# An antibody Fv against a putative Shigella LysR-type regulator

The target is a putative LysR-type transcriptional regulator from Shigella, possibly just one domain of it. The site combines helical surfaces with a short strand and its adjoining loops.

Target sequence: MLNSWPLAKDLQVLVEIVHSGSFSAAAATLGQTPAFVTKRIQILENTLATTLLNRSARGVVLTESGQRCYEHALEILTQYQRLVDDVTQIKRARRG

Starting Fv: VH: EVQLVESGGGLVQPGRSLTLSCGASGFKFSNYEMHWVRQAPGKGLEWVSGIRPLGNNKGYADSVKGRFIISRDNAKNSLYLHMRSLTAEDTALYYCAKRNDARDIGAKGMDYWGQGTLVTVSS VL: QSVLTQPPSVSAAPGQKVAISCSGSTSNIGGNFVSWYQQFPGTAPKLLLYDNKPSNSGIPDRFSGSKSGTSATLGITGLQTGDEAVYFCSTRDRSVVRVLFGGGTKLTVL

Numbering runs sequentially along each chain. HC and LC mark the binder's heavy and light chains, and unprefixed residues are the target's. Every structure here is computed, and every statement about binding comes from a prediction for the interface, not an experiment. Each design is built on and compared with the template, the best design so far.

## HC CDR3 and the surrounding loops

What does HC Asp101→Leu + HC Asp104→Asn + HC Met110→Phe do? Predicted affinity increases, and this design becomes the template. HC Leu101 packs against Tyr70, where aspartate had no lasting contact, plausibly because a nonpolar side chain suits the aromatic ring. HC Asn104 brushes Arg58 through Val61, where aspartate grazed only Val60, and HC Lys108 gains a hydrogen bond to the His19 backbone. HC Phe110, like the methionine, has no steady partner. The credit is shared.

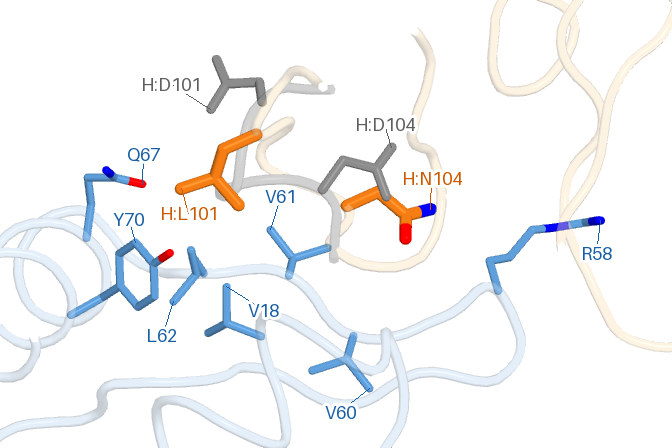
HC Asp101→Leu and HC Asp104→Asn near Tyr70, Arg58 and Val60, with old side chains gray, new ones orange and target residues blue. Throughout, dashed lines are the polar contacts of just the one model drawn; the discussion ignores those that don't recur across predictions.

How about HC Lys28→Leu + HC Arg103→Lys + HC Gly106→His? This is a far poorer predicted binder. The CDR1 salt bridge from HC Lys28 to Glu75 disappears, while HC Lys103 keeps the backbone hydrogen bond with Leu62. HC His106 adds packing on Gly21 and Gly59 and a hydrogen bond to the Gly21 backbone, so new contacts need not mean improvement. The loop may depend on glycine's small size or flexibility.

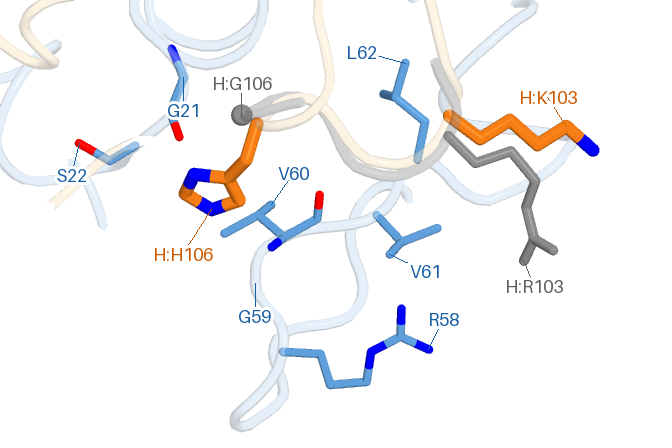
HC Gly106→His and HC Arg103→Lys beside Gly21, Gly59 and Leu62.

Where does HC Leu54→Gln + HC Gly106→Pro lead? The pair is predicted to be very harmful, and the Fv cannot be placed reliably. In the template, HC Leu54 of CDR2 rests on Leu74 and Leu77, a greasy surface that probably suits glutamine poorly. Proline may also distort CDR3 near Gly21.

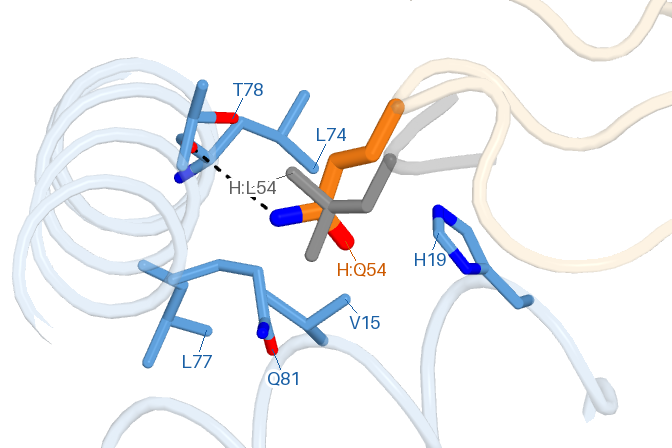
HC Leu54→Gln facing Leu74, Leu77 and Thr78.

Does HC Glu33→Ala + LC Arg92→Tyr matter? It is predicted to be harmless, with no real gain, so the template stays. HC Glu33's faint contact with His19 goes, as does LC Arg92's hydrogen bond to that residue's backbone. Both look dispensable, though a new hydrogen bond from HC Arg103 to the Leu62 backbone may compensate.

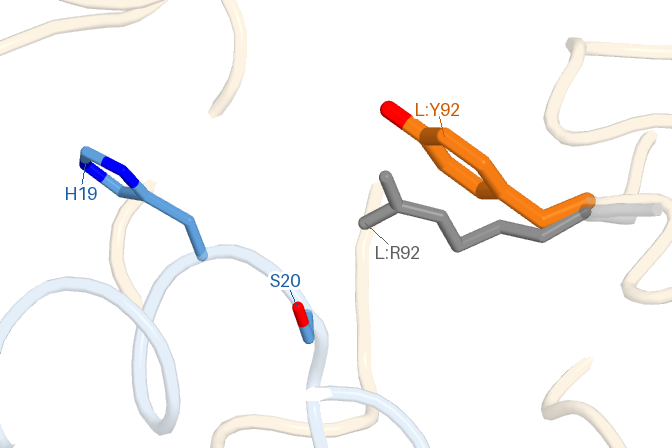
LC Arg92→Tyr near His19 and Ser20.

What follows from HC Leu101→Ile + HC Arg103→Trp + LC Phe33→Tyr? Predicted affinity decreases sharply, and no trustworthy pose emerges. Isoleucine branches nearer the backbone and may fit Tyr70 less well, while bulky tryptophan could disturb the pairing with Leu62. LC Phe33 had only grazed Arg58.

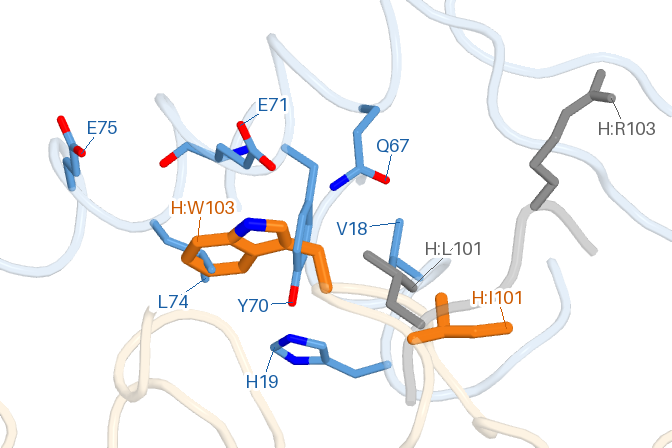
HC Arg103→Trp and HC Leu101→Ile overlaid on the template's pose, with Val18, Gln67 and Tyr70.

## The Leu74 helix and the rim

And HC Asn31→His + HC Leu54→Asp? These swaps are expected to hurt. HC His31 still packs on Leu74, but the backbone hydrogen bond that HC Asn31 made to Tyr70 is gone. HC Asp54 abandons Leu74 and Leu77, as one might expect of a charge facing nonpolar side chains.

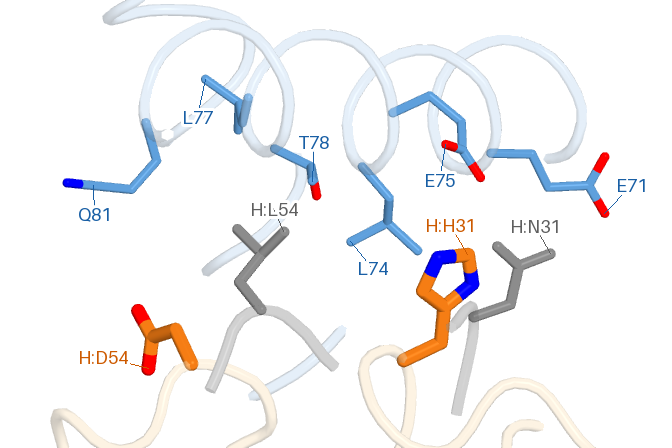
HC Asn31→His and HC Leu54→Asp along Glu71, Leu74 and Leu77.

What happens with HC Asn31→Arg + HC Asn57→Lys + LC Arg94→Gly? The result is a better predicted binder and the new template. HC Arg31 preserves the Tyr70 hydrogen bond and Leu74 packing, and also packs against Glu71 and forms a salt bridge with it. A long, positively charged side chain seems well matched to this partly greasy, partly acidic helix.

HC Lys57 reaches Thr29, which asparagine did not, and HC Leu101 now also touches Val18. LC position 94 has no steady contact either way. HC Lys28 loses its bridge to Glu75, so that bridge appears nonessential.

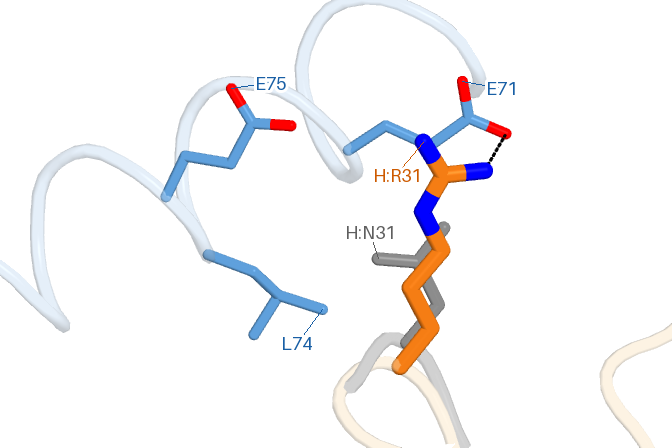
HC Asn31→Arg beside Glu71, Leu74 and Glu75.

Does HC Asn56→Asp + LC Phe33→Tyr + LC Val99→Ala change things? Predicted affinity holds about level, and the swaps are not kept. LC Tyr33 turns a glancing contact into a hydrogen bond with the Arg58 backbone, HC Asp56 newly brushes Gln81, and LC position 99 stays out of contact. Tolerance of tyrosine here suggests that the HC swaps caused the earlier loss involving it.

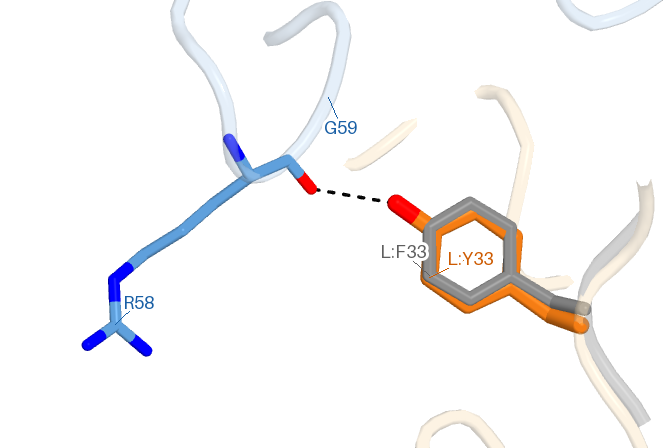
LC Phe33→Tyr next to Arg58 and Gly59.

What about HC Arg52→Lys + HC Arg103→Val? The pair is expected to hurt badly. HC Lys52 keeps the CDR2 salt bridge to Glu16 but loses the packing on His19, which arginine's flat guanidinium group may provide better. HC Val103 retains the backbone bond with Leu62 but packs on Val61 instead. HC Lys57 leaves Thr29, while HC Arg31 gains a bridge to Glu75. Preserving charge and backbone bonds is apparently not enough.

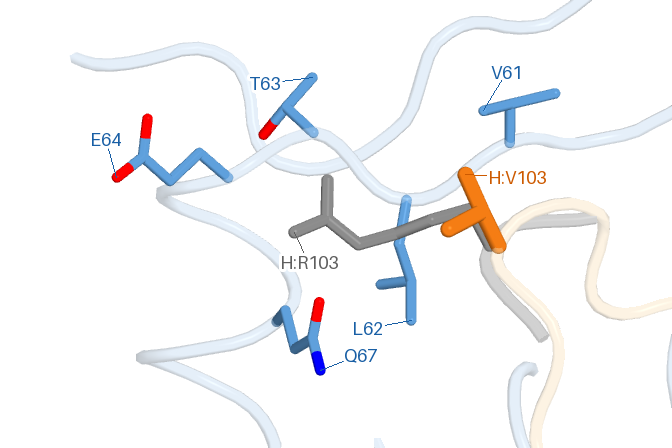
HC Arg103→Val near Val61, Leu62 and Thr63.

## The Val18 patch and its polar borders

How does HC Pro53→Tyr + HC Leu101→Ser + HC Ile105→Glu fare? It is a much poorer predicted binder, with no dependable pose. In the template, HC Ile105 nestles among Ile17, Val18, Gly21, Val60 and Leu62 and hydrogen-bonds to Val60 backbone to backbone. Burying glutamate there would probably be costly. Serine also offers less surface to Val18 and Tyr70, and tyrosine may crowd His19, where proline sat.

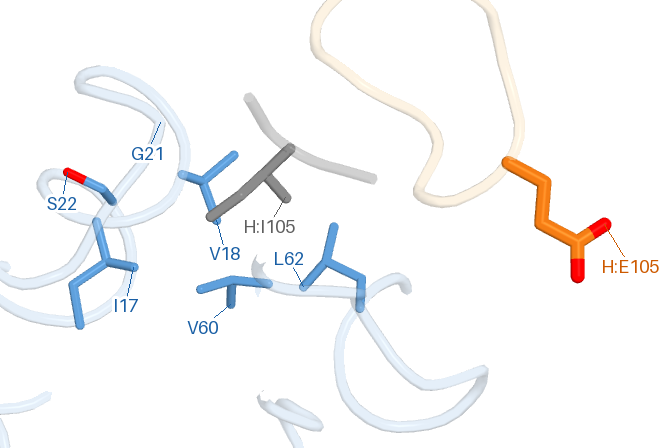
HC Ile105→Glu overlaid on the template's pose among Ile17, Val18, Val60 and Leu62.

What comes of HC Leu54→Asn + HC Arg103→Asp + HC Asn104→Trp? Predicted affinity decreases steeply, leaving the pose uncertain. The swaps remove the leucine covering Leu74, Leu77 and Thr78, the arginine packed on Leu62, and the asparagine that by now hydrogen-bonds to the Arg58 backbone. Any of these losses could be responsible.

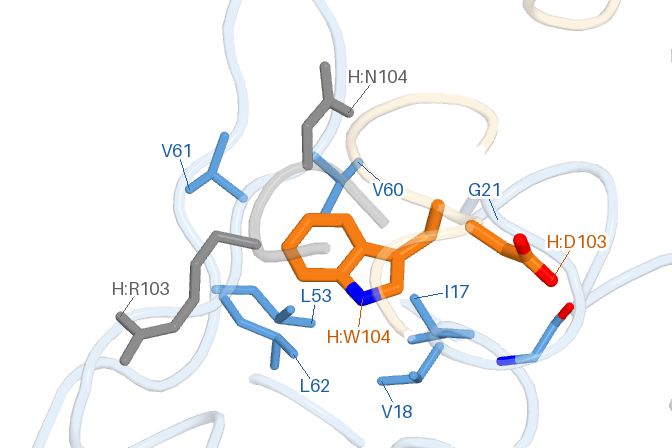
HC Asn104→Trp and HC Arg103→Asp overlaid on the template's pose near Val60, Val61 and Leu62.

And HC Arg52→Glu + HC Leu54→Val + LC Lys53→Trp? This design is predicted to be very harmful, and the model finds no convincing placement. Glutamate would face Glu16 with like charge, and valine may be too short to cover Leu74 and Leu77. Removing LC Lys53's positive charge from beside Arg58 brings no rescue.

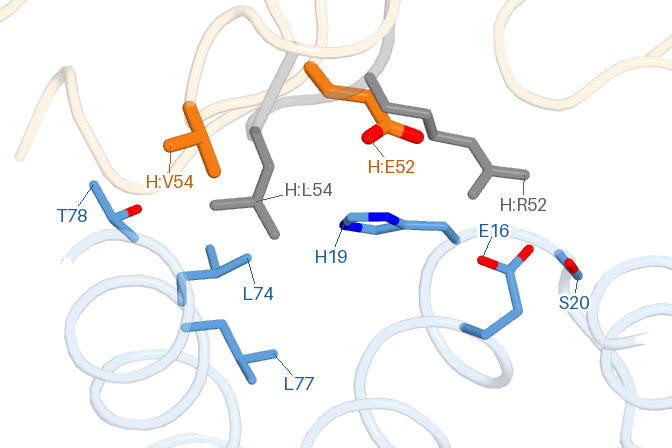
HC Leu54→Val and HC Arg52→Glu near Glu16, His19, Leu74 and Leu77.

What is the effect of HC Leu54→Tyr + HC Lys108→Asp + LC Asp51→Glu? Predicted affinity decreases. HC Tyr54 keeps Leu74 and Leu77, trading Thr78 for Val15. HC Asp108 cannot donate lysine's hydrogen bonds to the Val18 and His19 backbones, LC Glu51 loses the salt bridge to Arg58, and HC Leu101 slips off Val18. These losses seem to outweigh new contacts from HC Arg31 to Glu75, HC Arg52 to Ser20 and HC Asn104 to Val61.

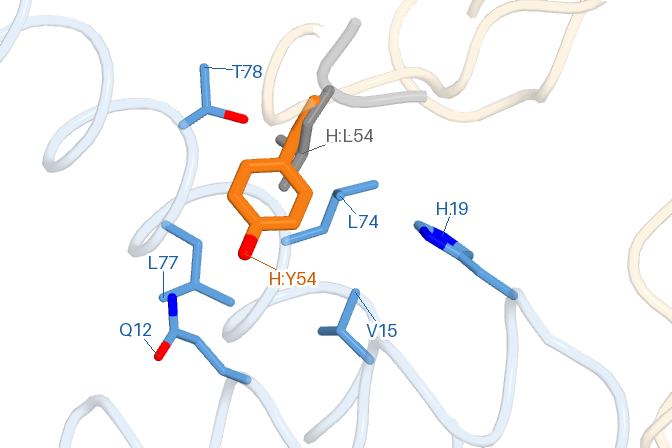
HC Leu54→Tyr among Val15, Leu74, Leu77 and Thr78.

Where does HC Arg31→Asn + HC Arg103→Tyr + LC Asp51→Leu leave us? With a far poorer predicted binder and no reliable pose. The side chains that bridged to Glu71 and Arg58 are gone, as is the arginine against Leu62. Earlier templates carried HC Asn31, so the other swaps are likelier causes.

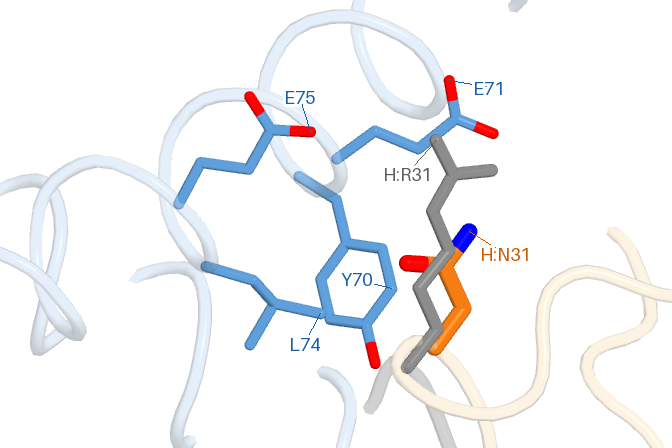
HC Arg31→Asn beside Tyr70, Glu71 and Leu74.

## Along the HC CDR3 loop

What does HC Ala102→Pro + HC Gly109→Ala bring? The pair is predicted to be helpful and joins the template. Neither position contacts the target steadily, before or after. HC Arg52 gains a hydrogen bond to Ser20, but a poorer design had that too, so contacts explain little. Both swaps restrict backbone motion and may hold the loop in its bound shape.

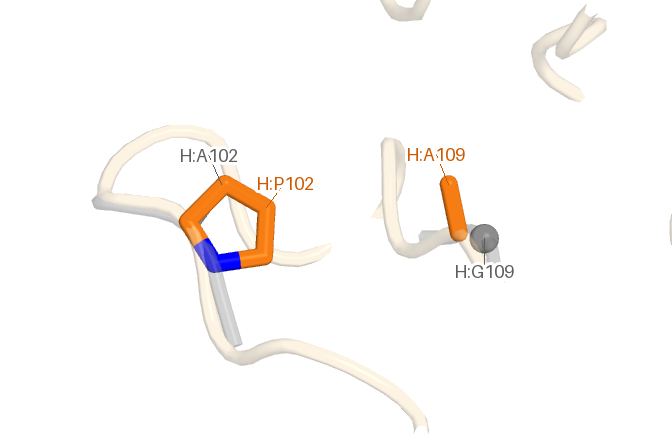
HC Ala102→Pro and HC Gly109→Ala, with no target residue near enough to draw.

How about HC Pro53→Arg + HC Ile105→Phe + LC Val96→Asp? These are expected to hurt severely, and the pose becomes unreliable. Phenylalanine is nonpolar but may not fit isoleucine's niche between Val18 and Leu62. Arginine replaces the compact proline against His19, while LC Val96 had only skimmed Thr29. Since HC positions 53 and 105 again change together, their effects cannot be separated.

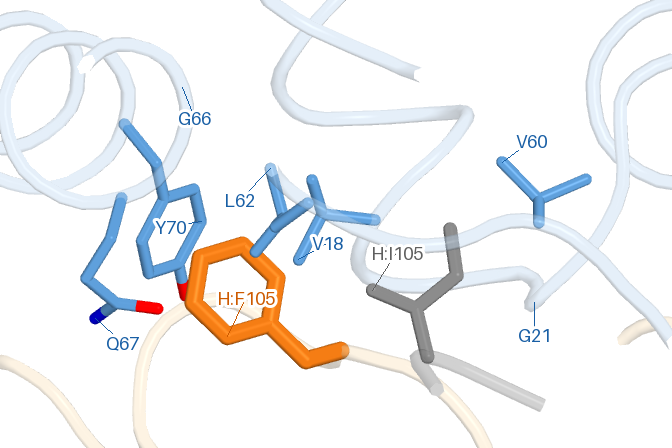
HC Ile105→Phe overlaid on the template's pose near Val18, Val60 and Leu62.

## What the target wants

The best design carries HC Asn31→Arg + HC Asn57→Lys + HC Asp101→Leu + HC Ala102→Pro + HC Asp104→Asn + HC Gly109→Ala + HC Met110→Phe + LC Arg94→Gly. It is a far better predicted binder than the start, with a confidently modelled interface.

Its sequence: VH: EVQLVESGGGLVQPGRSLTLSCGASGFKFSRYEMHWVRQAPGKGLEWVSGIRPLGNKKGYADSVKGRFIISRDNAKNSLYLHMRSLTAEDTALYYCAKRNLPRNIGAKAFDYWGQGTLVTVSS VL: QSVLTQPPSVSAAPGQKVAISCSGSTSNIGGNFVSWYQQFPGTAPKLLLYDNKPSNSGIPDRFSGSKSGTSATLGITGLQTGDEAVYFCSTRDGSVVRVLFGGGTKLTVL

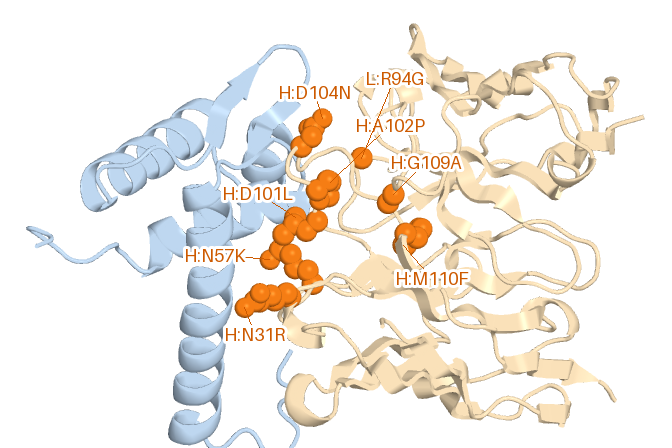
The whole final complex, with the target pale blue, the binder pale orange and side chains that differ from the start as orange spheres.

The predictions favor an interface carried by the heavy chain, with medium-sized aliphatic side chains on the nonpolar patches: HC Ile105 between Val18 and the strand, HC Leu101 on Val18 and Tyr70, and HC Leu54 on Leu74 and Leu77. Around these, they favor long positive residues: HC Arg31 at Glu71, HC Arg52 at Glu16 and His19, HC Arg103 along Leu62, HC Lys108 at the Val18 backbone and HC Lys57 at Thr29. Compact HC Pro53 and HC Gly106, an aspartate at LC position 51 and a possibly stiffer CDR3 complete the picture.

They disfavor polar or charged groups on the greasy patches, acid facing Glu16, and extra bulk at HC positions 53, 105 and 106. Every design replacing HC Leu54 or HC Arg103 is a poorer predicted binder, though swaps always come in groups, so each single-position preference remains an inference.